Researcher: The binder covers a short helix, its neighbouring loops and the C-terminal end of a DUF1508 domain-containing protein from Alphaproteobacteria.

The target sequence is: MALIDMKEKANESDAYRFRMLGNGVPVIVVVSRAAAQIAGGFHNNRAHFATLADAKHSKGDLEQKGSVLIDAADL

The starting antibody Fv is: VH: QVQLVQSGAEVKKPGSSVKVSCKASGGSLSKDGISWVRQAPGQGLEWMGGIAVKSGMTNYAQKFQGRVTITADESTSTAYMELSSLRSEDTAVYYCARLGSGDTPLDFWGQGTLVTVSS VL: DIQMTQSPSSLSASVGDRVTITCRASQSINNELNWYQQKPGKAPKLLIYAESNLGSGVPSRFSGSGSGTDFTLTISSLQPEDFATYYCQQDYSDSFTFGQGTKVEIK

Folding the sequences together gives this model.
């Protein structure tokens, strides 16, 4: 089941988070600051993070609450 | 608590290369990044690049692209920064700093390594 | 690259004074601005991250504010140990540039 980025604008006060849809169900993607900085910035690399999140989600590599974490190890 | 310990000061001739090490103790770096920041005498801080320790993925500041190589050895929790084609203006203190998986950037810094480039 | 410009380059103030340092980005960086303190001969220390969050162990007299392009570090009551150089840094994109620094001297 492929995730689709909802392309919501980032909340200025939040960590690096965005939502993706899997068959109409929201999935929260969280990107660590280490991953964001090494990739060259969160905003410039959102599509890359969405691709990584889709791959992790398809493998069931999820946090306890069902979110997908992208950290430096995922790059 | 993680500590970053850097290799000792070096004196280099123009045109040579230097490789500075940065070893973490008190924790694993497998989910972390290491950034390198330098400071020439009497001047400000300059970000050089960073590495995702586990994967080896790097990001270099444009100014240093082509001259800097950052590597890491996850098994020894050590990152390395090599700067080639040294010039006198590369004389600086070189710092490593951790990018952890939490909310804070550059939260632990090494002690710095003075690299002096002179004839 | 995003240029970061600090003002002033240096200042002198008395113990107890309120000190304000500004940082301007050449484009919007949302709230992705950090502040560091550096004392002579020491590595920088993180003071503020994501514009207004205090780093670990940082006294509450330090605060950050601003958004977009204009940011401020405030020391509400200057202490003798606050003699240092202060740097802003954007971590929004690319080379994660620092400002040129603001040296704070205690009279």
């Amino acid at each position: 089941m492929a995730l689709i980025d909802m392309k919501e604008k980032a909340n200025e006060s939040d960590a690096y988070r965005f939502r993706m849809l899997g068959n109409g169900v929201p999935v929260i993607v969280v990107v660590s600051r280490a991953a964001a900085q090494i990739a060259g910035g969160f905003h410039n690399n959102r599509a890359h993070f969405a691709t990584l999140a889709d791959a992790k989600h398809s493998k069931g590599d999820l946090e306890q609450k069902g979110s997908v974490l992208i950290d430096a190890a995922d790059l | 608590q993680v500590q970053l310990v850097q290799s000792g000061a070096e004196v280099k001739k123009p045109g040579s290369s230097v490789k500075v090490s940065c070893k973490a103790s008190g924790g694993s770096l497998s989910k972390d990044g290491i950034s390198w920041v330098r400071q020439a005498p009497g001047q400000g801080l300059e970000w050089m690049g960073g590495i995702a320790v586990k994967s080896g993925m790097t990001n270099y500041a444009q100014k240093f692209q082509g001259r800097v190589t950052i590597t890491a050895d996850e098994s020894t929790s050590t990152a390395y920064m090599e700067l080639s084609s040294l010039r006198s203006e590369d004389t600086a203190v070189y710092y490593c700093a951790r990018l952890g998986s939490g909310d804070t950037p550059l939260d632990f810094w090494g002690q710095g390594t003075l690299v002096t480039v002179s004839s | 690259d995003i240029q970061m410009t600090q003002s002033p380059s240096s200042l002198s103030a008395s113990v107890g004074d309120r000190v304000t340092i500004t940082c301007r980005a050449s484009q919007s960086i949302n709230n992705e601005l950090n502040w560091y303190q550096q004392k002579p001969g020491k590595a920088p220390k993180l003071l503020i991250y994501a514009e207004s969050n205090l780093g670990s162990g940082v006294p509450s007299r330090f605060s950050g504010s601003g958004s977009g392009t204009d940011f401020t570090l405030t020391i509400s009551s200057l202490q003798p140990e606050d003699f240092a150089t202060y740097y802003c840094q954007q971590d929004y994109s690319d080379s994660f540039t620092f400002g040129q620094g603001t040296k704070v001297e205690i009279k």

Modeller: Numbering runs sequentially along each chain, without an antibody scheme. All structures and binding outcomes here are predictions, with no measurements behind them.

Researcher: Does changing heavy-chain Asp103 to Thr make a better or a worse binder?

Modeller: Neither; predicted binding stays comparable. In CDR-H3, the aspartate's backbone hydrogen bond to target Arg33 gives way to threonine packing on target Asp14. Gains and losses elsewhere seem to cancel, and the starting design remains the running best.

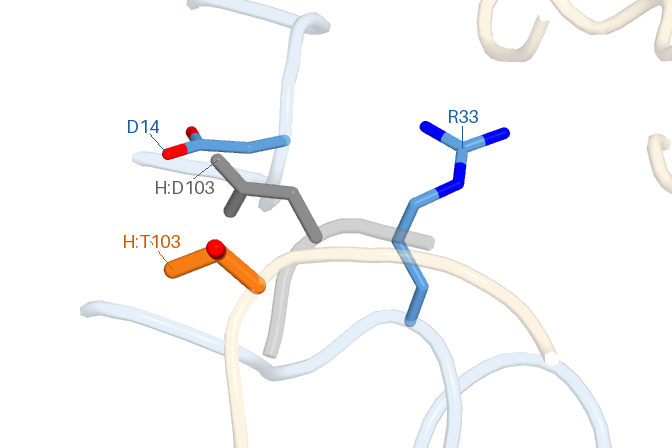
Heavy-chain Asp103 to Thr near target Asp14 and Arg33, with the old side chain gray, the new one orange and target residues blue. Dashes in these pictures mark polar contacts in a single prediction; only those that persist from model to model count as bonds in the text.

Researcher: Is heavy-chain Ala52 to Asp harmful or helpful to the complex?

Modeller: Harmful, by prediction. This CDR-H2 alanine rests against target Ile38 and Ala72, whereas the candidate has no reliable pose. Burying a charge against those nonpolar side chains is probably costly.

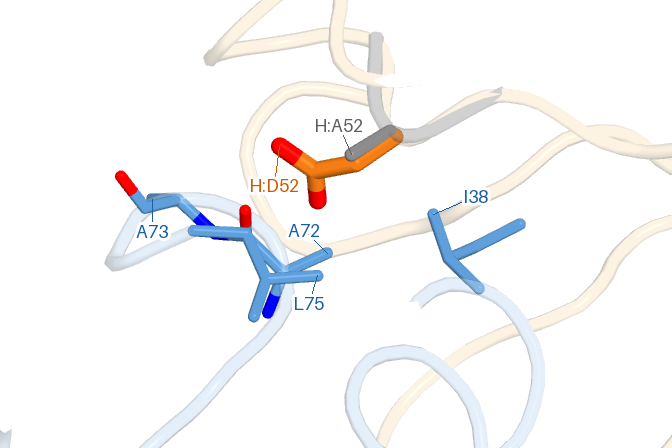
Heavy-chain Ala52 to Asp, laid onto the earlier pose, with target Ile38 and Ala72.

Researcher: Would heavy-chain Pro105 to Arg leave binding unaffected?

Modeller: No, predicted binding drops. The CDR-H3 proline grazes target Arg33 and Gln37; with arginine, the binder's placement becomes uncertain. Lost loop rigidity or repulsion from target Arg33 could be responsible.

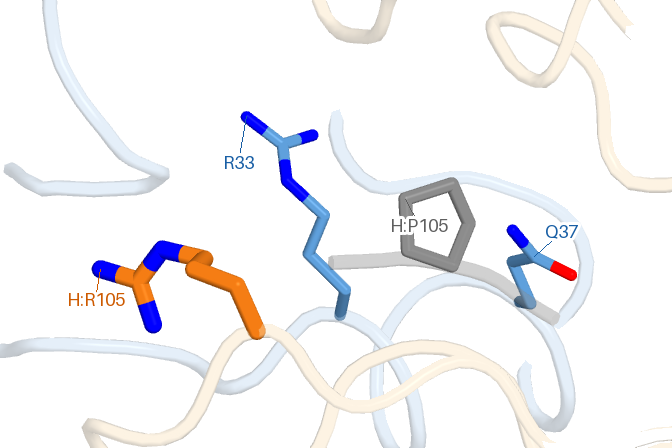
Heavy-chain Pro105 to Arg, laid onto the earlier pose, with target Arg33 and Gln37.

Researcher: Summarise the binding consequence of heavy-chain Gly33 to Arg.

Modeller: Reduced binding is predicted. This CDR-H1 glycine lightly touches target Ala34 and Ala72, and no convincing complex emerges with arginine. There may be little room for a side chain.

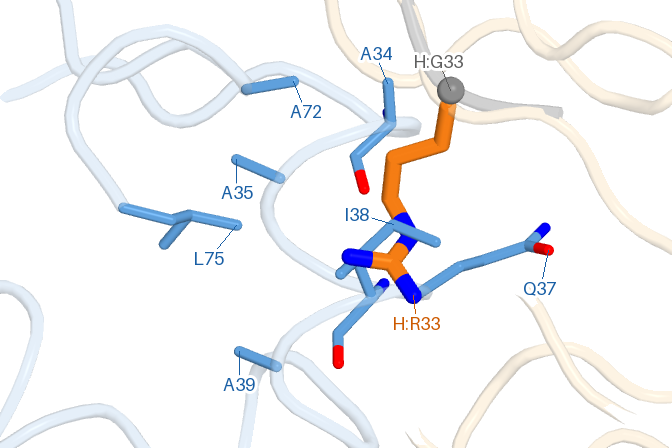
Heavy-chain Gly33 to Arg, laid onto the earlier pose, with target Ala34, Ile38 and Ala72.

Researcher: Is the binder better or worse with heavy-chain Leu99 to Arg?

Modeller: Worse, in the model. From CDR-H3, leucine lies against target Ala34, Gln37 and Ile38, while the arginine candidate has no dependable pose. A charged group likely suits this largely nonpolar helix face poorly.

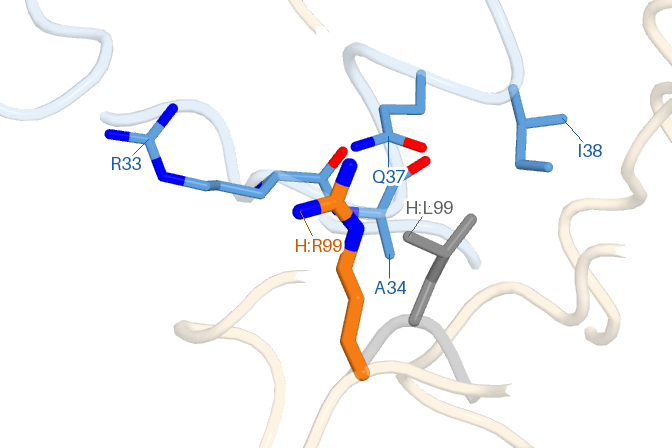
Heavy-chain Leu99 to Arg, laid onto the earlier pose, with target Arg33, Ala34, Gln37 and Ile38.

Researcher: Does heavy-chain Ala52 to Gly harm or help?

Modeller: It is predicted to harm. Without the methyl group against target Ile38 and Ala72, the pose is uncertain. Taken with the aspartate result, this suggests the site wants a small nonpolar side chain.

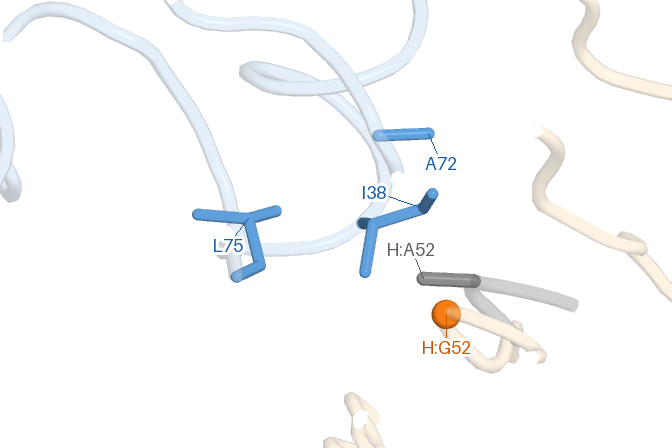
Heavy-chain Ala52 to Gly, with target Ile38, Ala72 and Leu75.

Researcher: Is it true that heavy-chain Gly50 to Arg leaves binding unaffected?

Modeller: No, binding is expected to fall. Glycine, at the start of CDR-H2, just brushes target Ile38. Arginine yields no trustworthy pose, perhaps because it crowds the helix.

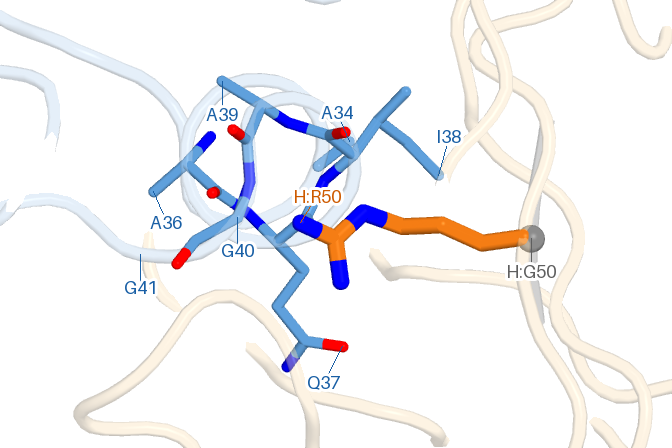
Heavy-chain Gly50 to Arg, laid onto the earlier pose, with target Gln37, Ile38 and Ala39.

Researcher: What does heavy-chain Gly33 to Leu mean for binding?

Modeller: Reduced binding, as modelled. The light contact with target Ala34 and Ala72 again gives way to an uncertain pose. Since leucine is uncharged, bulk is the likelier problem for both replacements.

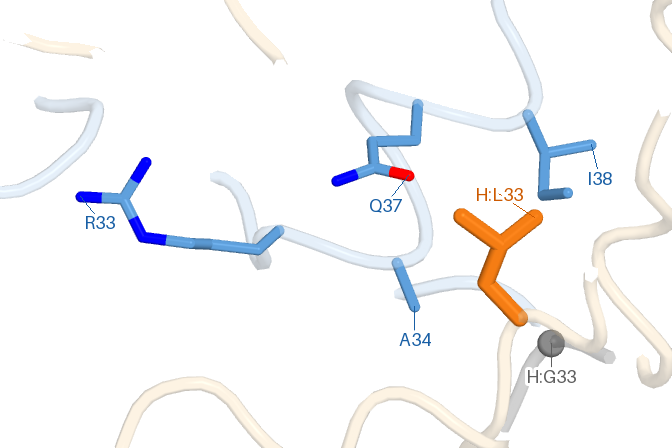
Heavy-chain Gly33 to Leu, laid onto the earlier pose, with target Ala34, Gln37 and Ile38.

Researcher: Does heavy-chain Gly50 to Tyr give a better or a worse binder?

Modeller: A worse one is predicted, with no well-defined complex. The ring probably cannot fit where glycine skims target Ile38. The starting design is still the running best.

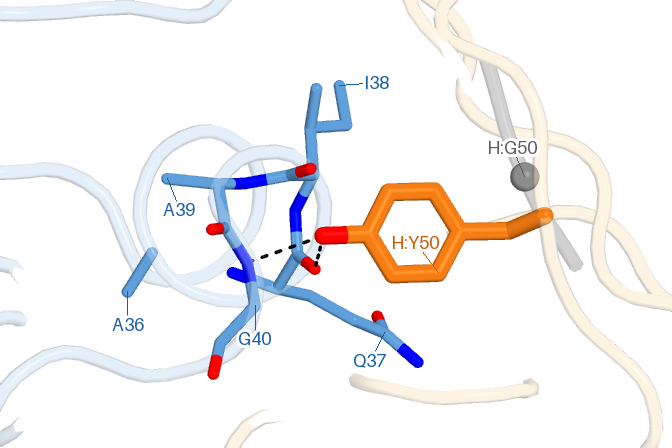
Heavy-chain Gly50 to Tyr, with target Gln37, Ile38 and Ala39.

Researcher: Is heavy-chain Thr104 to Pro harmful or helpful?

Modeller: Helpful, by prediction, and this becomes the running best. Neither residue holds a steady target contact, so proline may act by stiffening CDR-H3. Heavy-chain Pro105 now meets target Asp14, while heavy-chain Lys31 and Ala52 lose contact with target Asp71 and Ile38, respectively. Like charges also draw close: heavy-chain Asp103 to target Asp14, and light-chain Glu32 to target Glu12.

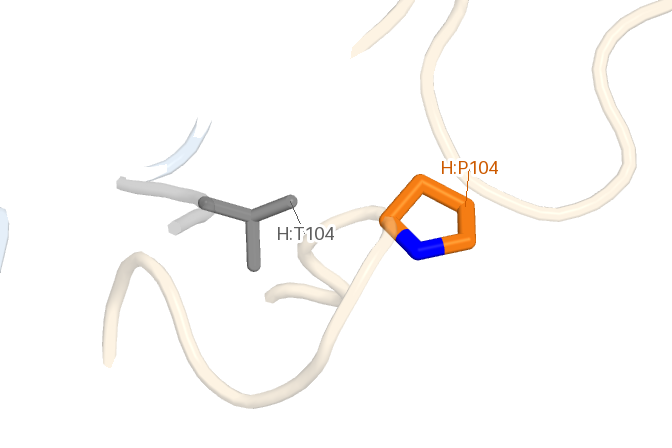
Heavy-chain Thr104 to Pro, with the old binder laid onto the new pose and no target residue close enough to draw.

Researcher: Would light-chain Glu32 to Arg leave binding as it is?

Modeller: No, predicted binding rises greatly, making this the running best. The CDR-L1 glutamate hydrogen-bonds to target Tyr16 and His43 but sits near negative target Glu12. With arginine the pose shifts, and the new side chain lies against target Arg33 despite their like charges. Heavy-chain Met57 and Leu99 gain packing on target Ala39 and Ile38, respectively, and the light-chain Asp94 backbone bonds to target Gln37. Both acidic pairings disappear, so the benefit plausibly comes from the whole rearrangement.

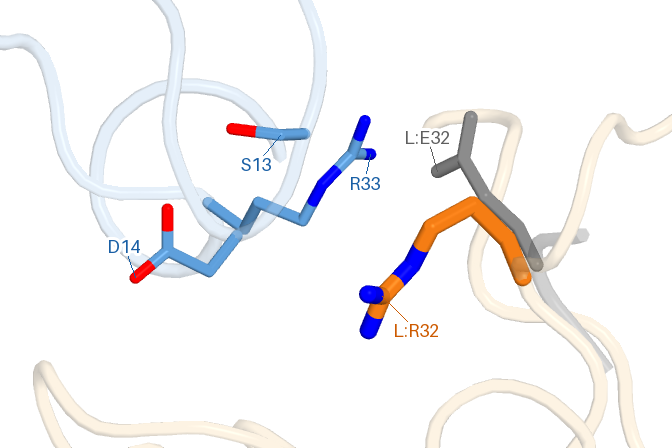
Light-chain Glu32 to Arg, with the old binder laid onto the new pose, near target Ser13, Asp14 and Arg33.

Researcher: Summarise the effect of heavy-chain Gly102 to Tyr.

Modeller: Enhanced binding is predicted, and the change carries forward. This CDR-H3 glycine has no lasting target contact; tyrosine only grazes target Asp14 and Leu69, and heavy-chain Lys31 loses its packing on target Ala73. These contacts do little to explain the gain.

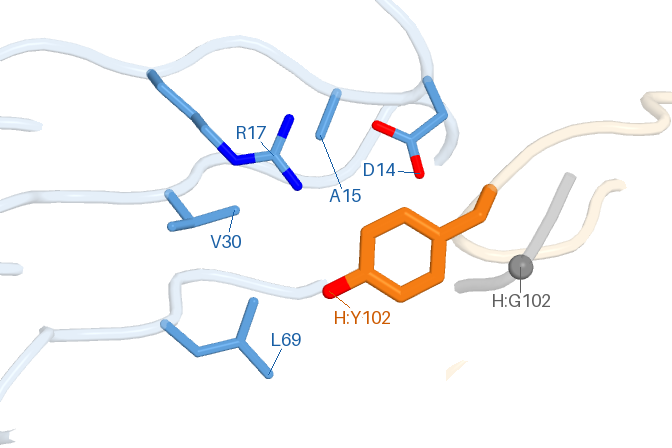
Heavy-chain Gly102 to Tyr, with target Asp14 and Leu69.

Researcher: Is heavy-chain Gly50 to Asn a better or a worse binder?

Modeller: Worse than the running best, by prediction. Where glycine brushes target Ile38, asparagine hydrogen-bonds to target Gln37. However, heavy-chain Leu99 loses its packing on that glutamine, light-chain Asp91 its backbone bond to target Arg33, and light-chain Asp94 its contact with target Gly41. Even a modest side chain seems to disturb the fit here.

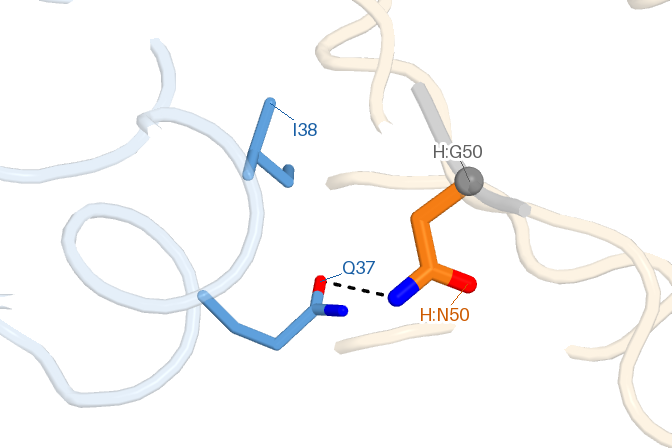
Heavy-chain Gly50 to Asn, with target Gln37 and Ile38.

Researcher: Does light-chain Asp94 to Met harm or help the complex?

Modeller: It is predicted to do great harm. In CDR-L3, methionine keeps the backbone bond to target Gln37 and the contacts with target Gly40 and Gly41, but loses aspartate's packing on Gln37. This glycine-rich loop, with its exposed backbone, may prefer a short polar partner.

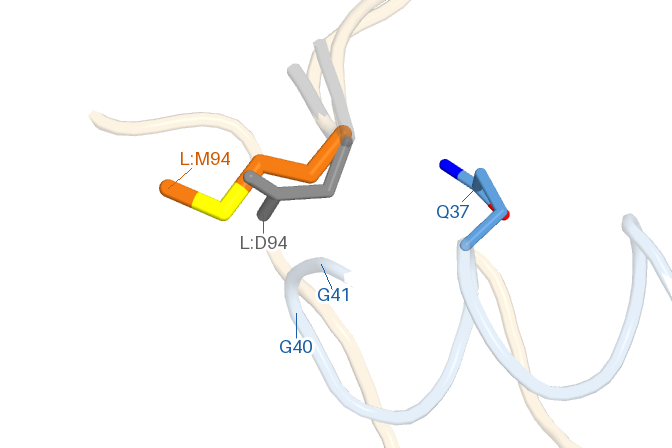
Light-chain Asp94 to Met, with target Gln37, Gly40 and Gly41.

Researcher: Is binding unaffected by heavy-chain Lys54 to Trp?

Modeller: No, predicted binding drops steeply. Both residues reach from CDR-H2 to target Ala73, so the contacts leave this unexplained. A flexible positive side chain might suit the target's acidic C-terminal end better than a bulky ring.

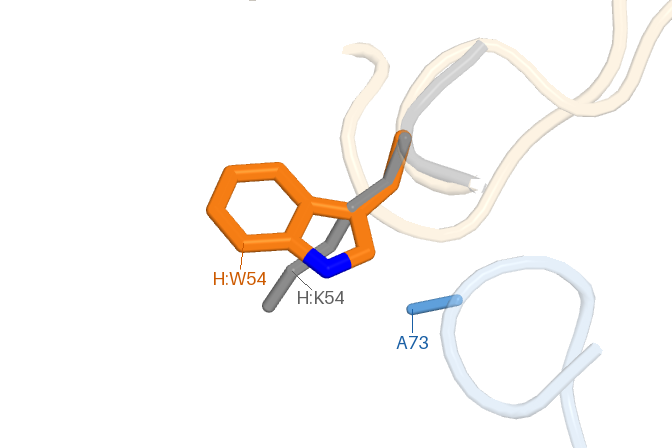
Heavy-chain Lys54 to Trp, with target Ala73.

Researcher: What is the consequence of light-chain Asp94 to Leu?

Modeller: Greatly reduced binding, as modelled. Like methionine, leucine keeps the backbone bond and glycine contacts but stops packing on target Gln37, as does heavy-chain Leu99 this time. Hydrophobic bulk appears a poor substitute for aspartate.

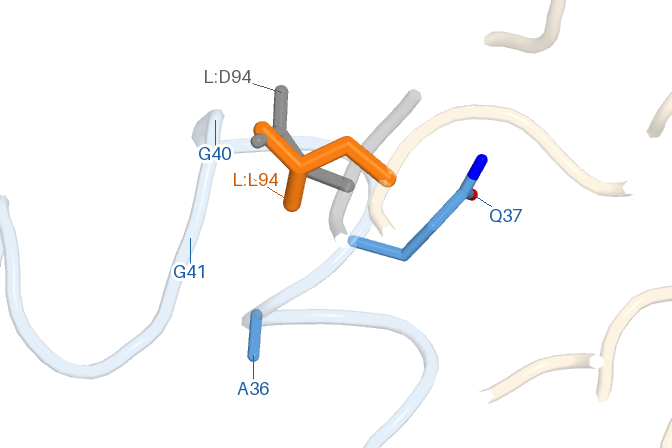
Light-chain Asp94 to Leu, with target Gln37, Gly40 and Gly41.

Researcher: Does heavy-chain Lys31 to Arg make a better or a worse binder?

Modeller: A better one is predicted, and the change is kept. The CDR-H1 lysine only skims target Asp71, Ala72 and Ala73. Arginine forms a salt bridge with Asp71 and rests on Ala73, while heavy-chain Ser101 gains a hydrogen bond to the same aspartate. Its longer reach and broad charged tip apparently outweigh its closeness to positive target Lys56.

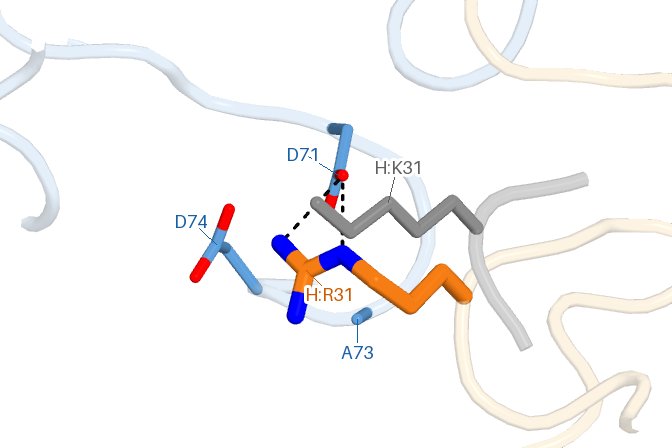
Heavy-chain Lys31 to Arg, with target Asp71, Ala73 and Asp74.

Researcher: Which design is best overall?

Modeller: The one combining heavy-chain Thr104 to Pro, Gly102 to Tyr and Lys31 to Arg with light-chain Glu32 to Arg. It is predicted to bind far better than the start, with a confidently modelled interface.

Its sequence is: VH: QVQLVQSGAEVKKPGSSVKVSCKASGGSLSRDGISWVRQAPGQGLEWMGGIAVKSGMTNYAQKFQGRVTITADESTSTAYMELSSLRSEDTAVYYCARLGSYDPPLDFWGQGTLVTVSS VL: DIQMTQSPSSLSASVGDRVTITCRASQSINNRLNWYQQKPGKAPKLLIYAESNLGSGVPSRFSGSGSGTDFTLTISSLQPEDFATYYCQQDYSDSFTFGQGTKVEIK

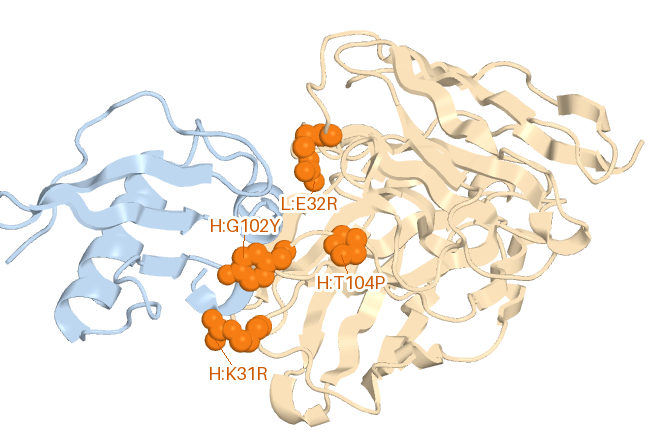
The whole final complex, with the target pale blue, the binder pale orange and the changed side chains as orange spheres.

Researcher: What does this target want from a binder?

Modeller: The predictions favor close nonpolar packing around target Ile38 from heavy-chain Ala52, Met57 and Leu99, with glycine at heavy-chain 33 and 50 leaving room. Heavy-chain Asn59 and the backbones of light-chain Asp91, Tyr92 and Asp94 supply hydrogen bonds to target Gln37 or Arg33, and light-chain Phe96 rests on Gln37.

They also favor positive heavy-chain Arg31 and Lys54 at the target's acidic end, arginine over glutamate at light-chain 32, and tyrosine at heavy-chain 102 with prolines at 104 and 105. They argue against added bulk at heavy-chain 33, 50 and 54, charge at heavy-chain 52 and 99, removing the methyl of heavy-chain Ala52, and hydrophobic replacements for light-chain Asp94.